# Reading a nanobody's interface with a LuxR-related regulator

The target is a LuxR C-terminal-related transcriptional regulator from Priestia, possibly just one domain of it. The site is a largely helical surface with adjoining loops, mixing charged and hydrophobic side chains.

Target sequence: MEQTEKLLIGIENVLRIANELVDEMADLQAMKEDYIRLKEQLFLNQFTQAERKVFESTLDQYSVRETAKILHREEETIKKIRRKILRKLEVSSMKAAIELYGKVTHSCTPTSSFFNDGTDKERVRFL

Starting nanobody: QVQLQESGGGLVQPGGSLRLSCAASGTNIALNAVGWYRQAPGKERELVASILRSGTELYAESVEGRFTISRDNVKNTLYLQMNSLKPEDTAMYYCRDQKYNSWGQGTQVTVSS

Predicted structure:
Amino acid sequence: MEQTEKLLIGIENVLRIANELVDEMADLQAMKEDYIRLKEQLFLNQFTQAERKVFESTLDQYSVRETAKILHREEETIKKIRRKILRKLEVSSMKAAIELYGKVTHSCTPTSSFFNDGTDKERVRFL
Amino acid sequence: QVQLQESGGGLVQPGGSLRLSCAASGTNIALNAVGWYRQAPGKERELVASILRSGTELYAESVEGRFTISRDNVKNTLYLQMNSLKPEDTAMYYCRDQKYNSWGQGTQVTVSS
């Protein structure tokens, strides 16, 4: 009976520690998300409103034609705005601009730094 | 696997209203750019309305002021409220999840007097 009580107390203490760690992980994740949002804002603040809308549309994988449609502009105007973006970022293509954005803001980086890295070990997913 | 299911289409008189719904599964539409497209007979599929990942709502000029895109993140459902409908709005309407390049089956909207 006494050893059983000590075991149960030990199990409860482990569960408390585990819960505290889960809470700390949630706090760290929230801080990381805030930091990413700040970096995104700083990156986008170098653009005019028109440039920002064109850039965000490109991040969301809209074509020049689709972007022109929803921004109420000619396709040639969208292409001119893209060239202004490229000059501001000192890169040669919108693909490179998006890669730069991801690198600077970590928006394309998986969040695996807080969790298991999501390797092939997860292939046993139904067990 | 992403699945999108449109509903809410139908026959309506000019000046009428319809609300389209797109129930999503296998994706979280709160995290992705999502939108509505339409395709009239003999025409290309065209973008009608979009919500960017930033939350910005953008509309084609032909529908601005008449259509409203919205989403319910709890139900994982995208909506298109269509008011003041015109015969030109007659088309098959599709929702799209831009991240996965995924489309629904479409819902027919017919505006006829």
């Amino acid at each position: 009976m006494e050893q059983t009580e000590k075991l149960l107390i030990g199990i409860e203490n482990v569960l408390r520690i585990a819960n505290e760690l889960v809470d700390e992980m949630a706090d760290l994740q929230a801080m990381k998300e805030d930091y990413i949002r700040l970096k995104e804002q700083l990156f986008l603040n170098q653009f005019t409103q028109a440039e920002r809308k064109v850039f965000e549309s490109t991040l969301d994988q809209y074509s020049v034609r689709e972007t022109a449609k929803i921004l109420h502009r000619e396709e040639e105007t969208i292409k001119k705005i893209r060239r202004k973006i490229l000059r501001k970022l000192e890169v040669s293509s919108m693909k490179a601009a998006i890669e730069l954005y991801g690198k600077v803001t970590h928006s394309c980086t998986p969040t695996s730094s807080f969790f298991n890295d999501g390797t092939d070990k997860e292939r046993v997913r139904f067990l | 696997q992403v699945q999108l299911q449109e509903s809410g289409g139908g026959l309506v008189q000019p000046g009428g209203s319809l609300r389209l719904s797109c129930a999503a599964s296998g994706t979280n539409i709160a995290l992705n750019a999502v939108g509505w497209y339409r395709q009239a007979p003999g025409k290309e599929r065209e973008l009608v309305a979009s919500i960017l990942r930033s939350g910005t709502e953008l509309y084609a000029e032909s529908v601005e002021g008449r259509f409203t895109i919205s989403r319910d993140n709890v139900k994982n459902t995208l909506y298109l409220q269509m008011n003041s409908l015109k015969p030109e709005d007659t088309a098959m309407y599709y929702c799209r999840d831009q991240k996965y390049n995924s489309w629904g089956q479409g819902t027919q909207v017919t505006v006829s007097s």

Numbering runs sequentially along each chain, without an antibody scheme. All structures and binding effects here come from computer models, not measurements. Each mutant is made from the current lead and compared with it, beginning with the starting nanobody.

## 1. A33G

Problem: If A33G is made in CDR1, is the predicted binder stronger or weaker?

Solution: Neither; it is comparable. Ala33 rests against target Asp60 and Tyr62, whereas glycine hydrogen-bonds to Asp60 through its backbone. Binder Arg53, Ser54 and Lys99 gain contacts, while binder Gln98 loses a hydrogen bond. These changes may cancel, and the lead stays.

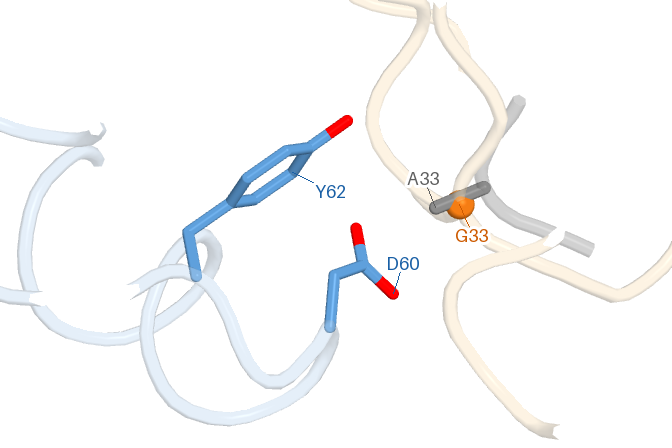
A33G beside target Asp60 and Tyr62, with the old side chain gray, the new one orange and target residues blue. The close-ups each come from a single predicted structure, whose polar contacts are dashed; the text follows the consensus of the predictions, so the two can differ.

## 2. Q98V

Problem: What is the likely effect of Q98V in CDR3?

Solution: Likely a loss in binding. Gln98 lies against target Gln61 and Tyr62 and hydrogen-bonds to the Gln61 backbone. With valine, the model finds no reliable placement. A short, branched, nonpolar side chain may suit this loop less well than slender, polar glutamine.

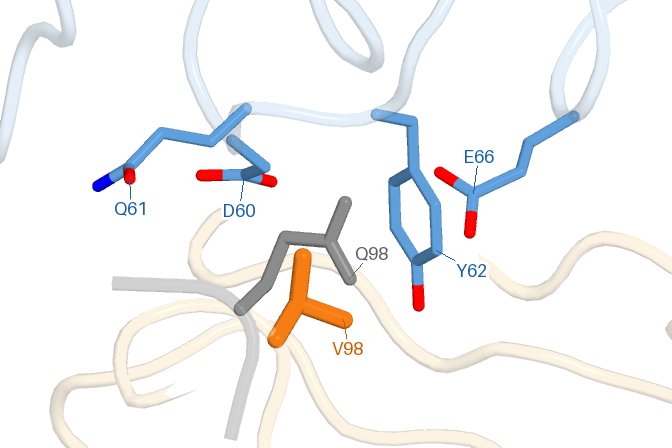
Q98V with target Asp60, Gln61, Tyr62 and Glu66.

## 3. A30K+A33G

Problem: What happens to binding when CDR1 carries A30K+A33G?

Solution: It probably stays level, so neither mutation is kept. Position 30 makes no lasting contact as alanine or lysine, and Gly33 again trades packing for a backbone hydrogen bond to target Asp60. The lysine appears to add little.

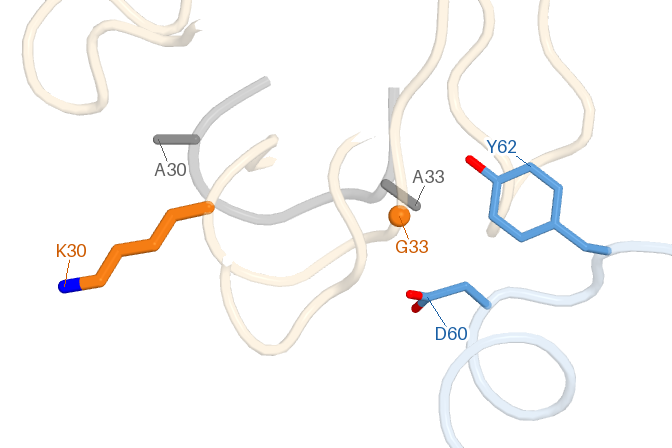
A30K+A33G with target Asp60 and Tyr62.

## 4. T56N+L58F+Q98V

Problem: Would you expect T56N+L58F+Q98V to bind more strongly or more weakly?

Solution: Much more weakly, by prediction, with no dependable pose. In CDR2, Thr56 only grazes target Glu56, while Leu58 covers hydrophobic target Ile70 and Leu71. The drop exceeds that of Q98V alone, suggesting a further cost in CDR2, though we cannot say from which mutation.

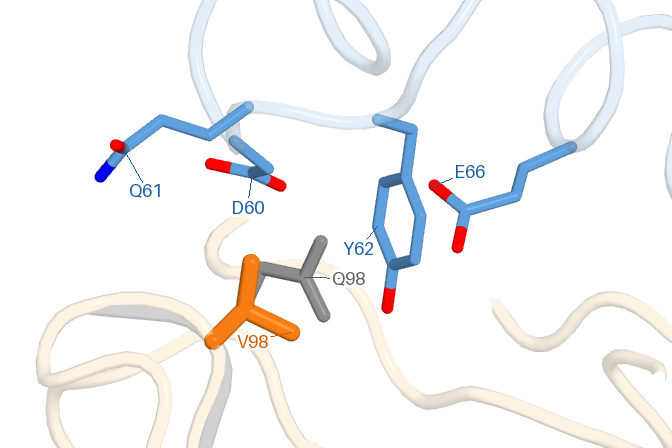
Q98V near target Asp60, Gln61 and Tyr62, with the mutant overlaid on the lead's pose.

## 5. L52T

Problem: What is the likely effect of L52T in CDR2?

Solution: Binding likely falls, and the docking becomes uncertain. Leu52 presses against target Asp60 and Tyr62. Threonine is shorter and more polar, so it may fail to reproduce leucine's fit against the aromatic ring.

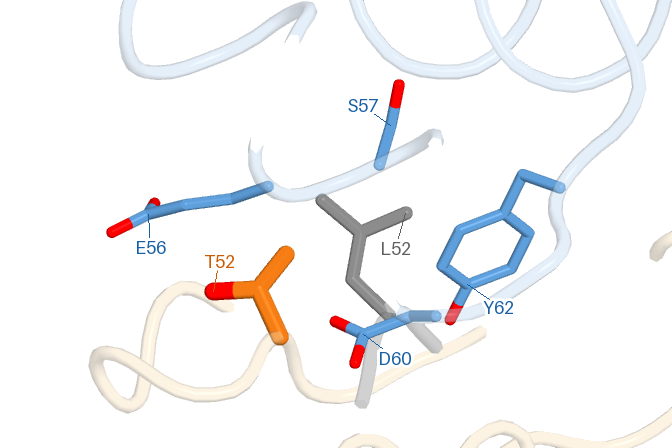
L52T with target Glu56, Ser57, Asp60 and Tyr62.

## 6. R96H

Problem: What happens to binding with R96H in CDR3?

Solution: It probably deteriorates. Arg96 forms a salt bridge with target Glu66, but the histidine mutant has no convincing pose. Histidine is mostly uncharged at neutral pH, so losing positive charge near this acidic residue may matter.

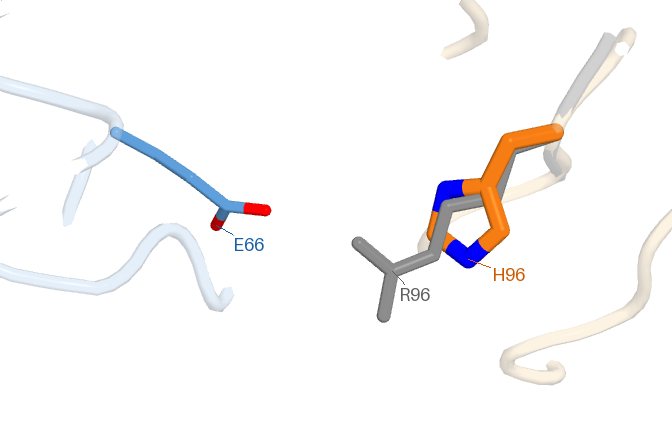
R96H near target Glu66, with the mutant overlaid on the lead's pose.

## 7. A33V+L52P

Problem: Does A33V+L52P give a stronger or weaker predicted binder?

Solution: A far weaker one, which the model cannot place reliably. Both original residues contact target Asp60 and Tyr62. Valine adds bulk there, while proline removes leucine's reach and constrains the backbone. Either could be responsible.

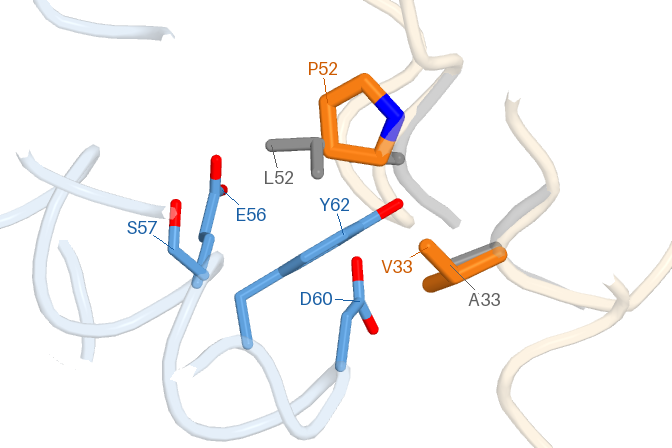
A33V+L52P near target Asp60 and Tyr62, with the mutant overlaid on the lead's pose.

## 8. A33R+L52V+T56Y

Problem: What is the likely effect of A33R+L52V+T56Y?

Solution: Likely a large loss, with no trustworthy pose. Arginine might seem a natural partner for target Asp60, but it must fit where alanine sits. Valine also shortens the contact with target Tyr62, and tyrosine enlarges a peripheral position. Their effects cannot be separated.

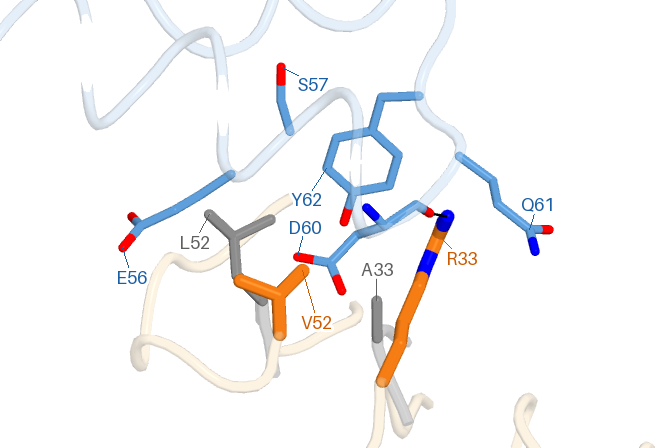
A33R+L52V with target Asp60, Gln61 and Tyr62.

## 9. L52S+S54A+R96L

Problem: What happens to binding with L52S+S54A+R96L?

Solution: It probably deteriorates sharply, and no clear pose emerges. The mutant gives up leucine's packing on target Tyr62, a hydroxyl near target Glu56 and the charge facing target Glu66. Several losses may add up.

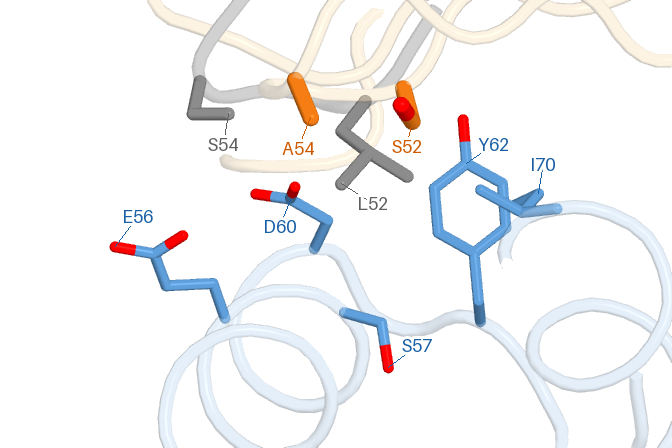
L52S+S54A with target Glu56, Asp60 and Tyr62.

## 10. A33G+L52M+R53K

Problem: Should A33G+L52M+R53K strengthen or weaken binding?

Solution: It is predicted to weaken it greatly, leaving the placement unresolved. A33G alone is neutral, so suspicion falls on CDR2. Methionine lacks leucine's branched shape, and lysine may not reproduce Arg53's packing and salt bridge with target Asp60. Conservative-looking mutations need not be harmless.

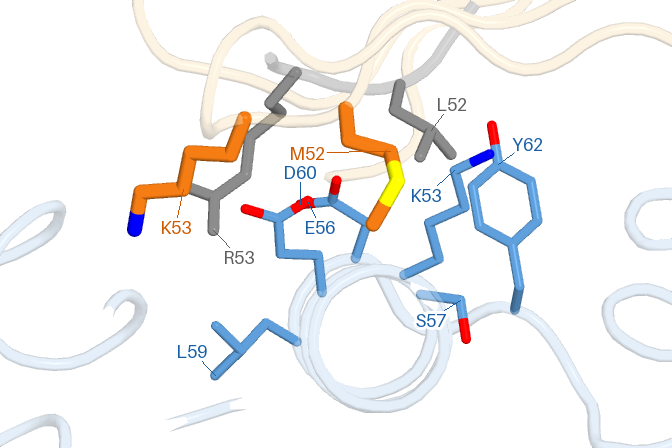
L52M+R53K with target Leu59, Asp60 and Tyr62.

## 11. A30K+L31N+A33G

Problem: What is the likely effect of A30K+L31N+A33G?

Solution: Likely a gain, and this becomes the current lead. Positions 30 and 31 make no steady contact before or after, and Gly33 only brushes target Asp60. Binder Arg53 now packs against target Leu59 and hydrogen-bonds to its backbone. Binder Ser54 bonds to target Glu56, while Gln98 loses its bond to the target Gln61 backbone.

Only L31N separates this from mutant 3, so asparagine appears to help in this background, perhaps by influencing loop shape.

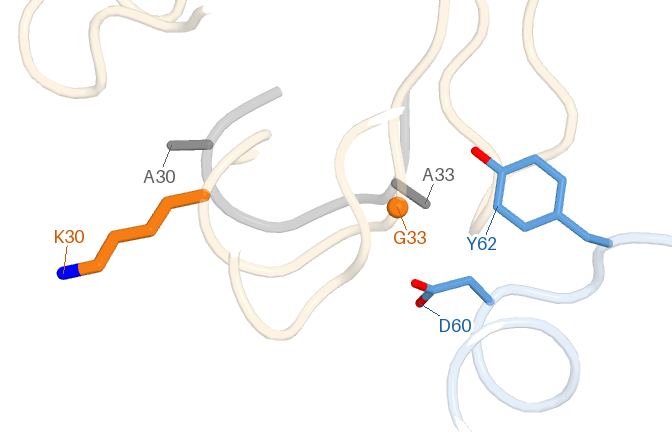
A30K+A33G, from the triple mutant, with target Asp60 and Tyr62.

## 12. G33A+L58T

Problem: What happens when the new lead carries G33A+L58T?

Solution: Binding probably drops steeply, and the pose becomes unreliable. Threonine offers target Ile70 and Leu71 less hydrophobic surface than leucine does, a plausible cause. Restoring alanine near target Asp60 could also contribute.

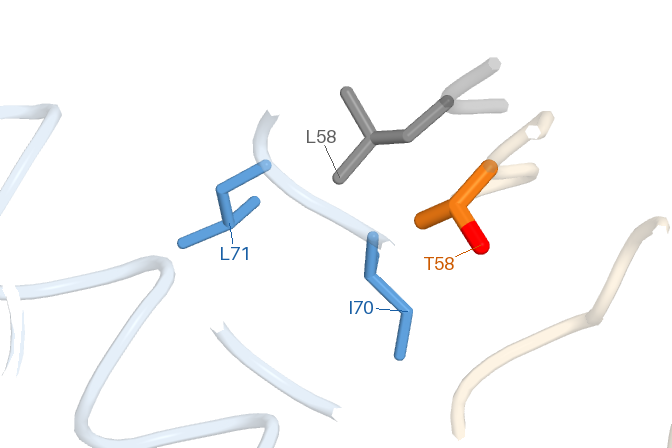
L58T with target Ile70 and Leu71.

## 13. V34I

Problem: With V34I in CDR1, is predicted binding stronger or weaker?

Solution: Neither, so valine stays. Both side chains branch close to the backbone, and both residues make only glancing contact with target Tyr62. The extra carbon apparently adds nothing useful.

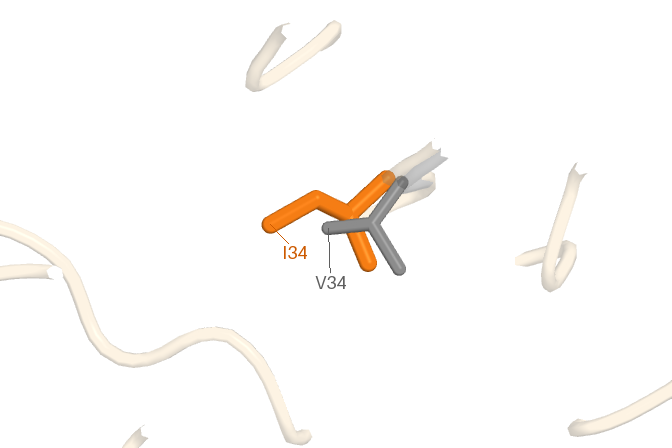
V34I, with no target residue close enough to be drawn.

## 14. E57P+R96K

Problem: What is the likely effect of E57P+R96K?

Solution: Binding likely improves, and both mutations join the lead. Position 57 in CDR2 has no regular target contact either way. Lys96 loses arginine's salt bridge to target Glu66, and binder Lys99 loses a backbone bond to target Gln61.

The contacts do not explain the gain. Proline may stiffen CDR2 while lysine preserves the charge, but neither is tested alone. Evidently this design can do without that salt bridge.

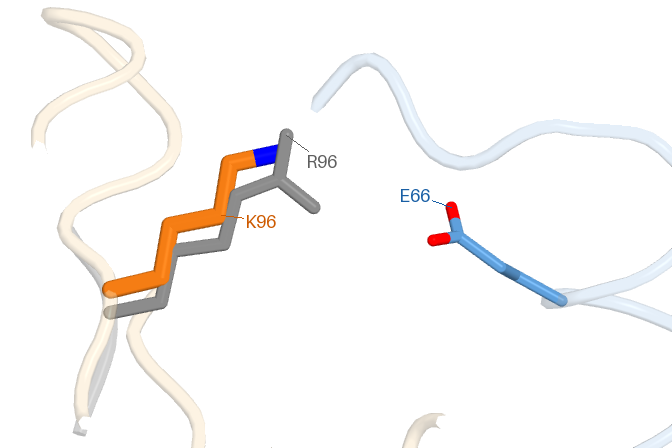
R96K with target Glu66.

## 15. Q98F

Problem: What happens to binding with Q98F?

Solution: It probably suffers badly. In the current lead, Gln98 packs against target Asp60 and Tyr62, and its backbone bonds to target Gln61. The phenylalanine mutant finds no settled position. As with valine, a nonpolar side chain of different shape seems a poor match here.

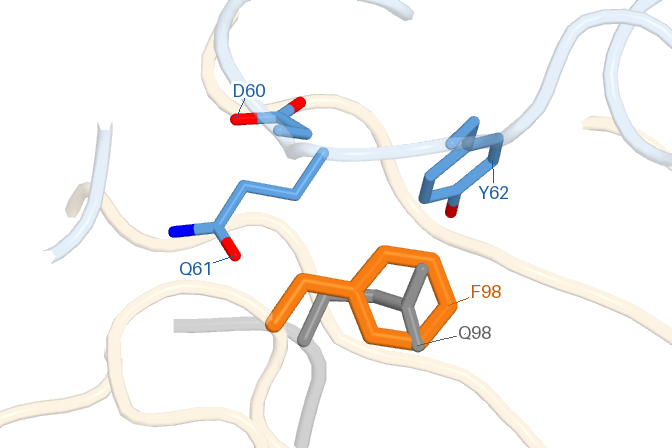
Q98F with target Asp60, Gln61 and Tyr62.

## 16. V34M

Problem: Would you expect V34M to make a stronger or weaker binder?

Solution: Stronger, by prediction, and it becomes the lead. Where valine skims target Tyr62, Met34 makes a backbone hydrogen bond to it. Binder Ser50 regains a hydrogen bond to Tyr62, and binder Lys99 recovers its bond to target Gln61. Unbranched methionine may let the backbone settle in a way valine and isoleucine do not.

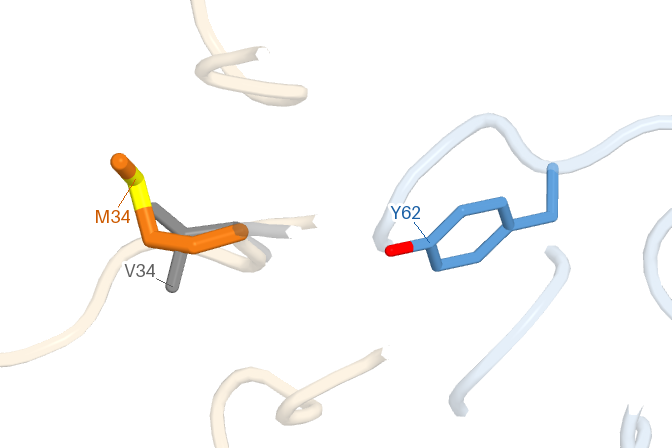
V34M beside target Tyr62, with the previous binder overlaid on the mutant's pose.

## What this target wants

The best design carries A30K+L31N+A33G+V34M+E57P+R96K. It is predicted to bind far better than the start, with moderate confidence in the modelled interface.

Final nanobody: QVQLQESGGGLVQPGGSLRLSCAASGTNIKNNGMGWYRQAPGKERELVASILRSGTPLYAESVEGRFTISRDNVKNTLYLQMNSLKPEDTAMYYCKDQKYNSWGQGTQVTVSS

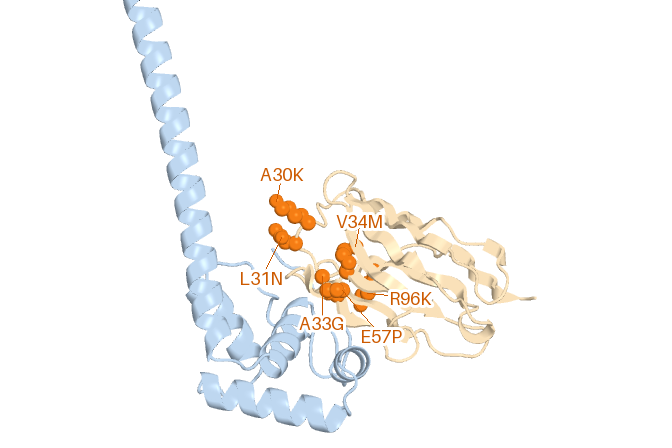
The final complex, with the target pale blue, the binder pale orange and mutated side chains as orange spheres.

The predictions favor close contact around target Asp60 and Tyr62. That means branched, hydrophobic Leu52, slender, polar Gln98, Arg53 for the salt bridge, and hydrogen bonds from Ser50 and the Met34 backbone. Binder Leu58 covers target Ile70 and Leu71, and Ser54 bonds to target Glu56.

The framework contributes too, although no mutant tests it. Binder Glu44 and Glu46 pair with target Arg65 and Lys69, Tyr37 bonds to target Glu66, and Leu47 packs on target Tyr62 and Ile70. Binder Glu61 and Glu64, with Tyr59 from CDR2, hold target His72.

The models also favor a small residue at binder position 33, asparagine at 31 and a positive charge at 96. They argue against replacing Leu52 or putting valine or phenylalanine at 98. Changing Arg53 or Leu58 also looks risky, though that evidence comes only from combined mutations.